The target was FliW, a flagellar assembly factor from Nocardioides; the sequence used may represent one domain of it. The binding site was a hydrophobic patch of strands and loops, bordered by an acidic loop.

Target sequence: MQLAHPTTVETATPERADSSTAGIPVLEMVQPLAGFPDDRRFALARLDDTGLVCDLRSLDDPNLSFVVVPPASFFADYSPEIDESVTAELGIEDESDLLALVVVTLGDTPDSATANLLAPVLVNHRTQRAGQYLLADLDLPMRAPLSSASTS

Starting minibinder, 89 residues: NDREIIDENGENLTPKEFKKVFLLLEFKQLINNFRAERKKIEGKGKKALKKLKKKYRKKMRKLMKKMKKYATESDKERLIFMFEEDMKQ

Computed backbone of the complex, before any changes:
Amino acid sequence: MQLAHPTTVETATPERADSSTAGIPVLEMVQPLAGFPDDRRFALARLDDTGLVCDLRSLDDPNLSFVVVPPASFFADYSPEIDESVTAELGIEDESDLLALVVVTLGDTPDSATANLLAPVLVNHRTQRAGQYLLADLDLPMRAPLSSASTS
Amino acid sequence: NDREIIDENGENLTPKEFKKVFLLLEFKQLINNFRAERKKIEGKGKKALKKLKKKYRKKMRKLMKKMKKYATESDKERLIFMFEEDMKQ
Repeated sequence: MQLAHPTTVETATPERADSSTAGIPVLEMVQPLAGFPDDRRFALARLDDTGLVCDLRSLDDPNLSFVVVPPASFFADYSPEIDESVTAELGIEDESDLLALVVVTLGDTPDSATANLLAPVLVNHRTQRAGQYLLADLDLPMRAPLSSASTS
Repeated sequence: NDREIIDENGENLTPKEFKKVFLLLEFKQLINNFRAERKKIEGKGKKALKKLKKKYRKKMRKLMKKMKKYATESDKERLIFMFEEDMKQ
């Protein structure tokens, strides 16, 4: 009496059921995005299998979404120091809790897209607490071209 | 105490992966443009909307053709699903 044998095909759950980051984690914004104080819950969905580009969509306002990318893949030098008050607010207990994302502004064409390196969205991916934090004391660009990162 | 915020394996992207990134951004631009044009024709009737949707389905097919070399079938299926959700307006 062998059950229908789910050879892992269409089951979108083949990998270890991650702790809630399974493709569509929901982030709680303990520090909201600038300009959007009432948008506190965002779904983070990958646009590709590896998460090179993601969509951050408000569950509080279905018309609001942002493109975000992991900055390390595009900006090798990007490793800003994070104040302990921020890590405490996010409940970061270990370096592996922290995920950084940056908001991408799409220009008139894809190759004119820029990333806001000055105000990352920091995520505790273990607990899904997140916030946007302006790193005002660091000399970081608000509009870093994604295309300038692609070749050197 | 010094903490780096980069924890997703700061791996360098290959040229093929960079090309995929820009095609993914092209997809988001396509969606944004569709939504903006849909708003401009709001209230102009079903014929205008149908014509607009046909225009963007053609653009989407062209984009998916560009993606064949750079993206997996799963990547493409994900984008097609997202596009069709927007088309349901």

The binder's helix 2 lay across the patch, which included target Val53, Val67 and Leu106, while helix 4 met the loop carrying target Leu47, Asp48 and Asp49. All structures and outcomes here were computed, and no affinity was measured. Each mutant was built on the best design so far, called the current lead, and compared with it.

## Mutant 1: L13F+D75T

Binder Leu13 rested on target Ser73 and Phe74, while binder Asp75 touched target Asp48 and hydrogen-bonded to the Asp49 backbone. The pair was predicted to weaken binding. Phe13 added target Leu52 and Thr75 bonded to target Asp49, but both Thr75 and binder Arg78 lacked the earlier packing on target Asp48. Looser contact with that loop may have been responsible, though neither swap was isolated.

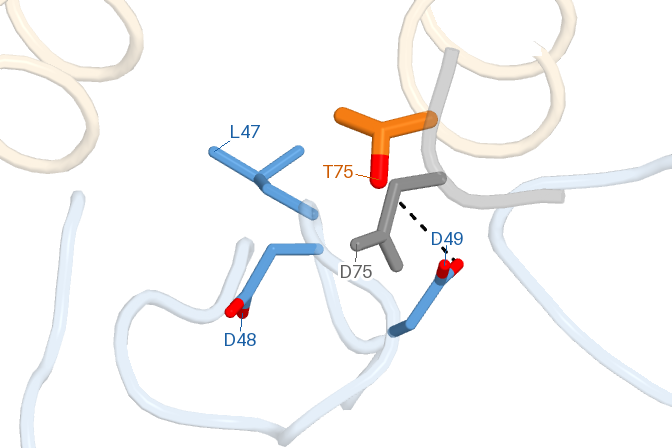
D75T beside target Leu47, Asp48 and Asp49, with the old side chain gray, the new one orange and target residues blue. The close-ups each come from a single predicted structure, whose polar contacts are dashed; the text follows the consensus of the predictions, so the two can differ.

## Mutant 2: K20N+K28Y

Binder Lys20 and Lys28 formed salt bridges with target Asp48 and Asp55, respectively, and Lys28 also lay against target Leu47 and Val67. This mutant greatly underperformed in silico. Both bridges vanished and the binder shifted, although Tyr28 hydrogen-bonded to target Asp55 and Ser65. The ring's bulk, the lost charges or both could have mattered.

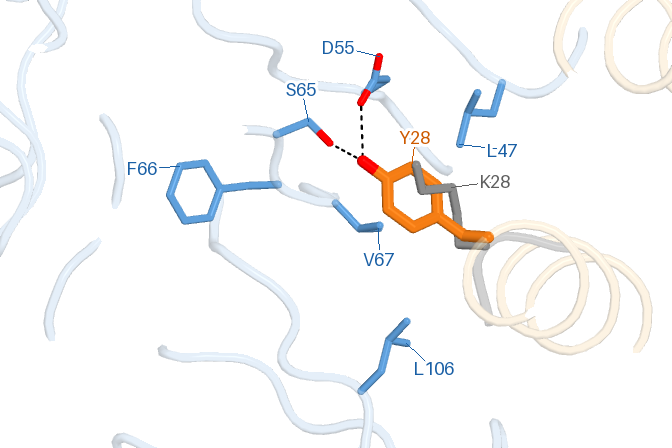
K28Y among target Leu47, Asp55, Ser65 and Val67.

## Mutant 3: F18R+L25F

Binder Phe18 touched target Phe74, Ala149 and Ser150, whereas binder Leu25 reached only target Leu106. The swaps were predicted to boost binding, and both entered the current lead. Arg18 merely grazed the target, but Phe25 nestled among target Val53, Val67, Val69, Val104, Leu106, Ala113 and Leu146. The ring plausibly filled a hydrophobic pocket that leucine had left partly empty, although the gain belonged to the pair.

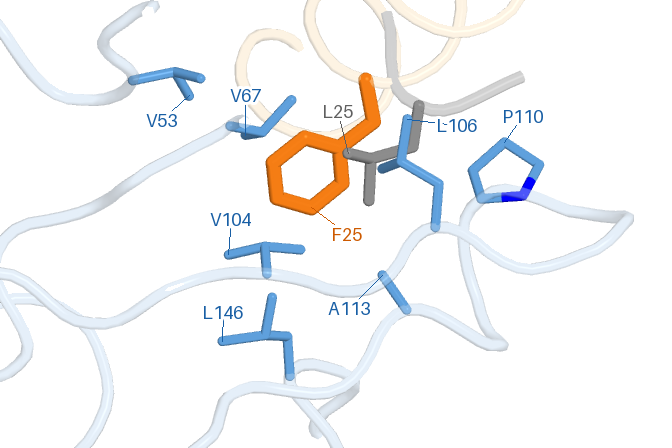
L25F among target Val53, Val67, Val104, Leu106 and Leu146.

## Mutant 4: N12S+K20H+F25Y

Binder Asn12 hydrogen-bonded to the backbone of target Ala72, binder Lys20 paired with target Asp48, and Phe25 occupied the pocket. The combination was predicted to be severely damaging. No reliable bound arrangement emerged, so new contacts could not be read. One possible cause was the cost of burying tyrosine's hydroxyl among nonpolar side chains.

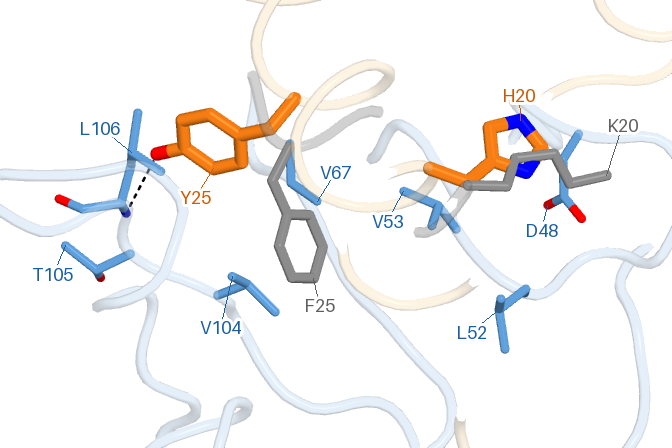
F25Y and K20H near target Asp48, Val53, Val67 and Val104.

## Mutant 5: E11G

Glu11, in a binder loop, had no lasting target contact. Its replacement was predicted to be tolerated, but brought no gain and was not kept. Gly11 only brushed the target around Ala72 and Phe74, suggesting that this position contributed little.

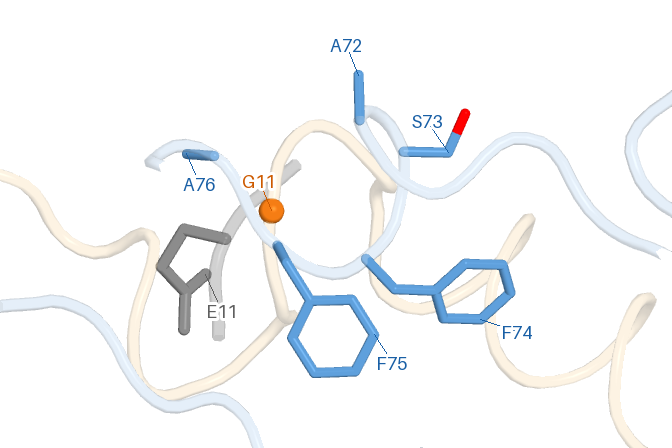
E11G near target Ala72, Ser73 and Phe74, with the old binder overlaid on the new pose.

## Mutant 6: D75G+F81R

On binder helix 4, Asp75 held the acidic loop, while Phe81 had no regular target partner. These swaps were predicted to diminish binding sharply. Both new residues scarcely reached the target, and binder Thr72 lost its hydrogen bond to target Asp49. Glycine may have loosened the loop contact or destabilized the helix, but arginine's share remained unknown.

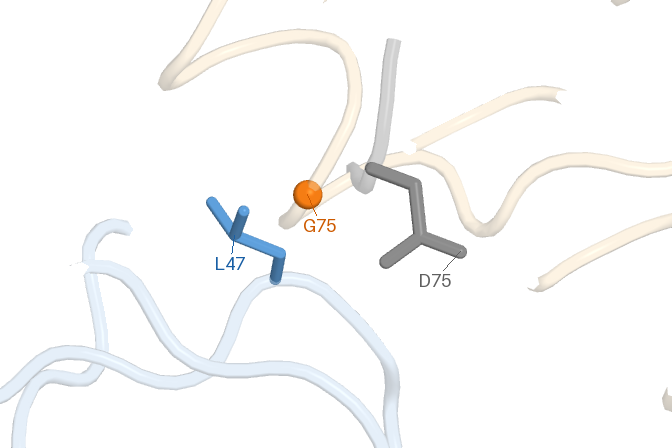
D75G near target Leu47, with the old binder overlaid on the new pose.

## Mutant 7: E8L

Glu8, on binder helix 1, sat near the similarly charged target Asp77. Predicted binding was essentially unchanged, and the current lead stood. Leu8 skimmed target Ala72 and Ala100, so the swap probably removed little repulsion and added little packing.

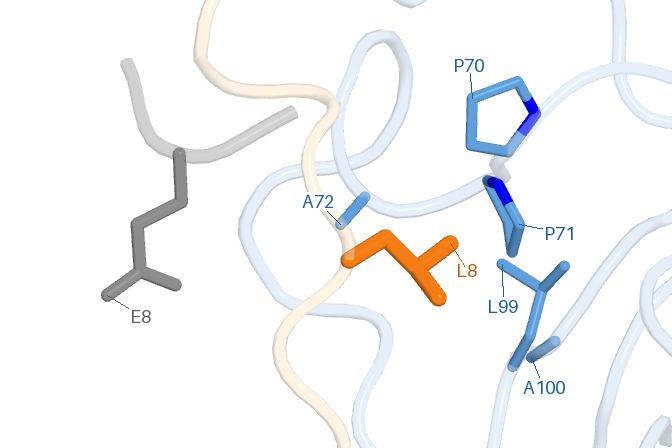
E8L near target Ala72 and Ala100, with the old binder overlaid on the new pose.

## Mutant 8: R78K

Binder Arg78 lay against target Leu47 and Asp48, near Arg46, and formed a salt bridge with Asp49. Lysine underperformed in silico. It preserved the bridge but lost the packing, which suggested that arginine's length and broad guanidinium group supplied something that charge alone could not.

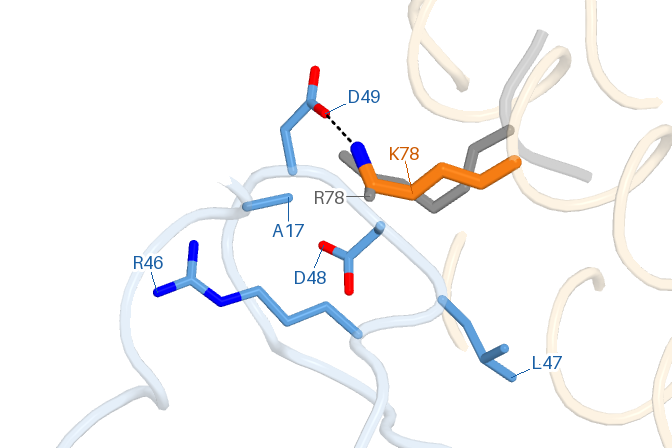
R78K beside target Arg46, Leu47, Asp48 and Asp49.

## Mutant 9: E17Y+K20Y+E85T

Binder Glu17 touched target Leu52, binder Lys20 bridged to target Asp48, and binder Glu85 made no consistent contact. The mutant roughly matched the current lead in silico and was set aside. Tyr17 hydrogen-bonded to target Asp48 and Thr50, and Tyr20 leaned on Asp48. These contacts may have offset losing the salt bridge and some packing by binder Val21 and Phe25.

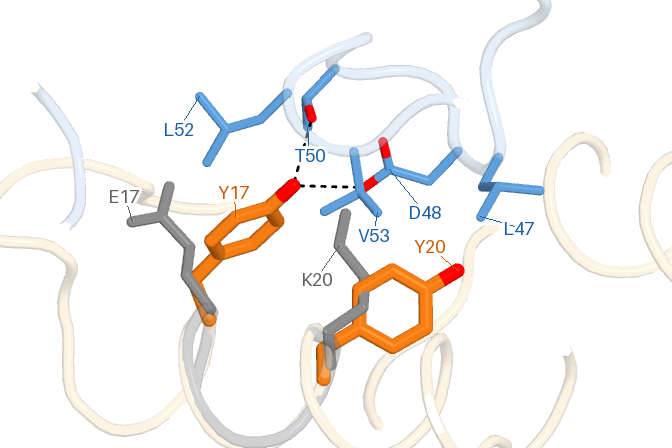
E17Y and K20Y beside target Asp48, Thr50 and Leu52.

## Mutant 10: D75N

Binder Asp75 held its negative charge close to target Asp48 and Asp49. The neutral amide was predicted to be tolerated, leaving the current lead in place. Asn75 bonded to the backbones of target Leu47 and Asp49, but binder Ser74 and Arg78 each lost a contact, perhaps cancelling any relief from repulsion.

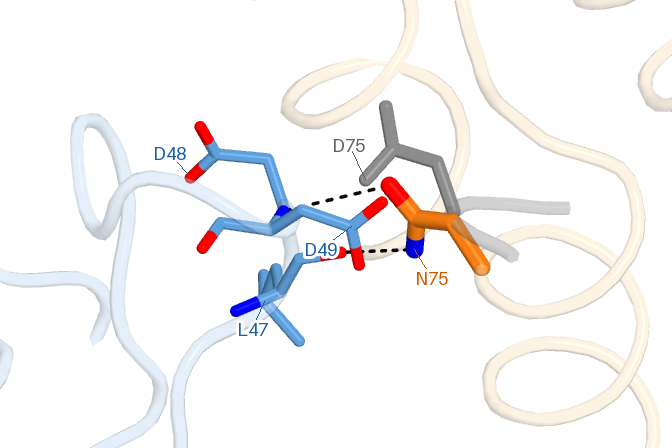
D75N beside target Leu47, Asp48 and Asp49.

## Mutant 11: L13H+E26V+Q89F

Binder Leu13 rested on target Phe74, binder Glu26 grazed target Pro110, and the binder's terminal Gln89 had no stable partner. The trio was predicted to weaken binding greatly, and the complex could not be modelled with confidence. Polar histidine may have suited target Phe74 poorly, but there were no contacts to confirm this.

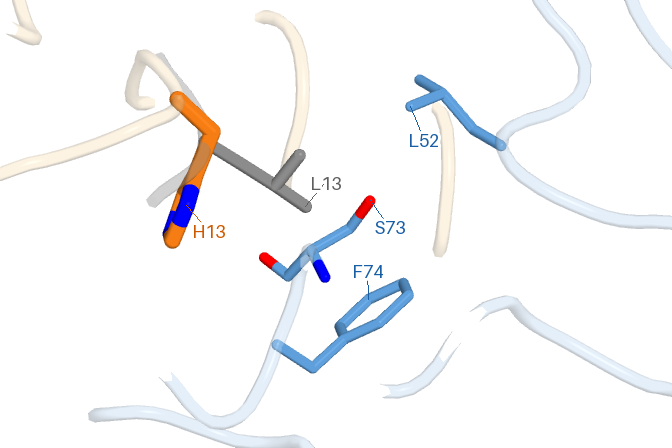
L13H near target Leu52, Ser73 and Phe74, with the mutant overlaid on the earlier design's pose.

## Mutant 12: R18K+L24F+F25M

On binder helix 2, Arg18 made only glancing contact, Leu24 lay against target Leu47, Asp48 and Val53, and Phe25 sat in the pocket. This mutant fell far behind in silico, with no dependable placement on the target. Crowding at position 24 and loss of the ring at 25 were both plausible causes.

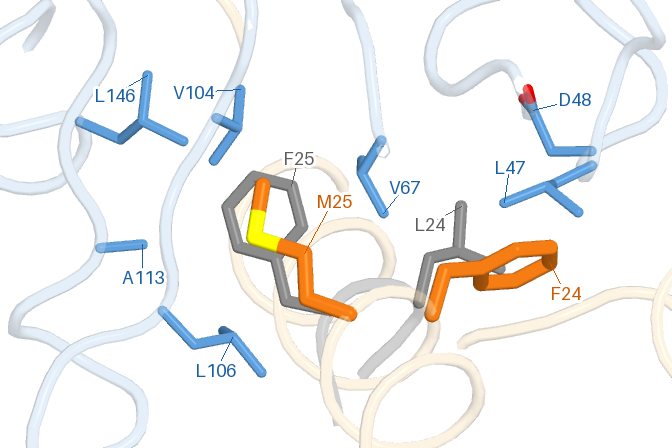
F25M and L24F near target Leu47, Asp48, Val67 and Leu106.

## Mutant 13: F25V+Q29N

Binder Phe25 reached across the pocket, and binder Gln29, a helical turn away, touched target Leu106. Shortening both was predicted to be highly damaging. Asn29 retained its contact, but Val25 lost every pocket partner except target Leu106. The emptied pocket was the likeliest explanation, though the valine swap was not tested alone.

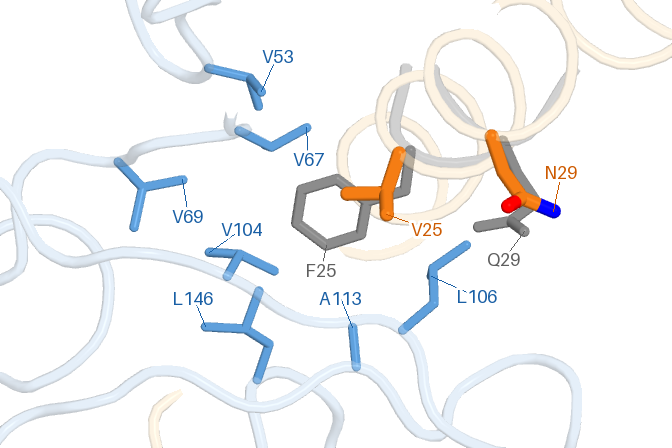
F25V and Q29N with target Val53, Val67, Val104 and Leu106.

## Mutant 14: Q29K

Binder Gln29 lay on target Leu106 at the pocket's edge. Lysine left predicted binding about level and was not adopted here. It kept that contact and added hydrogen bonds to the backbones of target Gly107 and Asp108, which may have been worth little in competition with water.

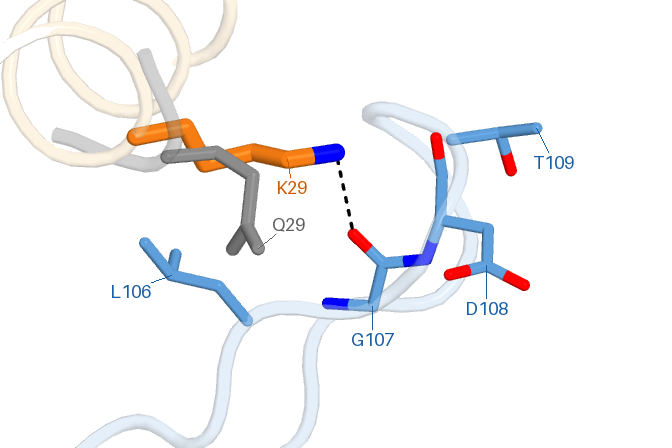
Q29K beside target Leu106, Gly107 and Asp108.

## Mutant 15: Q29K+N32Q+D75E

Binder Gln29 touched target Leu106, binder Asn32 just brushed it, and binder Asp75 met the acidic loop. Together the swaps were predicted to be advantageous, and all three joined the current lead. Contacts at positions 29 and 32 were unchanged, while Glu75 kept the backbone hydrogen bond and added packing on target Asp49.

As the binder shifted, its Arg78 bonded to the target Leu47 backbone, and its Lys28 and Arg35 no longer sat near the positive target Arg57. A closer loop fit and reduced repulsion may have outweighed a hydrogen bond lost by binder Ser74.

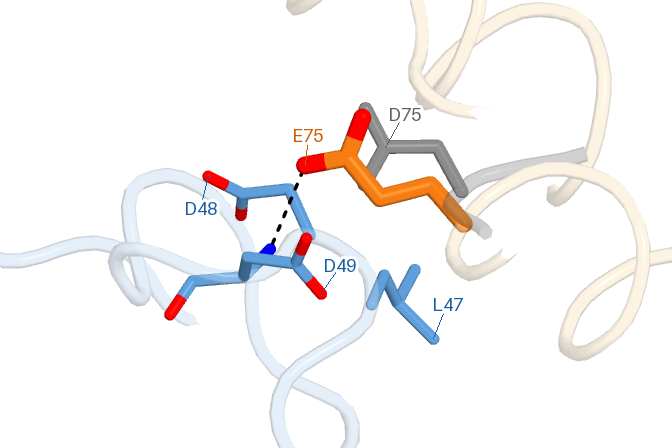
D75E beside target Leu47, Asp48 and Asp49.

## Mutant 16: K28M

Binder Lys28 lay against target Leu47 and Val67 and formed a salt bridge with Asp55. Methionine was predicted to strengthen binding and was kept. Met28 touched all three residues without the bridge, while binder Lys20 lost its packing on target Asp48. A flexible, uncharged chain probably suited this partly hydrophobic spot because it avoided the cost of stripping water from lysine.

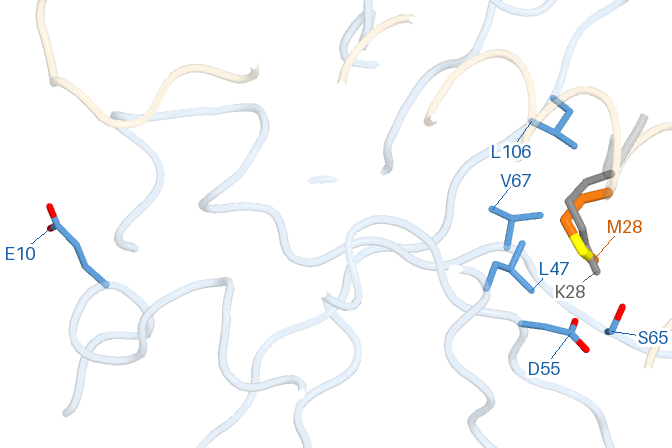
K28M among target Leu47, Asp55 and Val67.

## The resulting design

Mutant 16 was the best overall, carrying F18R+L25F+K28M+Q29K+N32Q+D75E. It far outperformed the starting design in silico, with a confidently predicted interface.

Final sequence: NDREIIDENGENLTPKERKKVFLLFEFMKLIQNFRAERKKIEGKGKKALKKLKKKYRKKMRKLMKKMKKYATESEKERLIFMFEEDMKQ

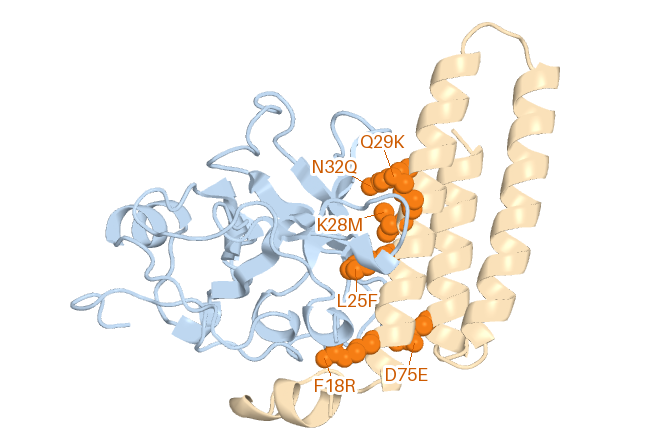
The final complex, with the target pale blue, the binder pale orange and side chains that differ from the start as orange spheres.

The predictions favored a hydrophobic face on binder helix 2, with phenylalanine at 25 in the pocket, methionine at 28 beside target Leu47 and Val67, and Val21 and Leu24 alongside. Binder Leu13 extended this face toward target Phe74. On helix 4, they favored arginine at 78 for both packing and charge, and a residue at 75 able to hydrogen-bond to the acidic loop's backbone, as glutamate did in the best design.

They argued against lysine at binder position 78. Less certainly, because these swaps came with others, they disfavored valine, methionine or tyrosine at 25, aromatic rings at 13, 24 or 28, and glycine or threonine at 75.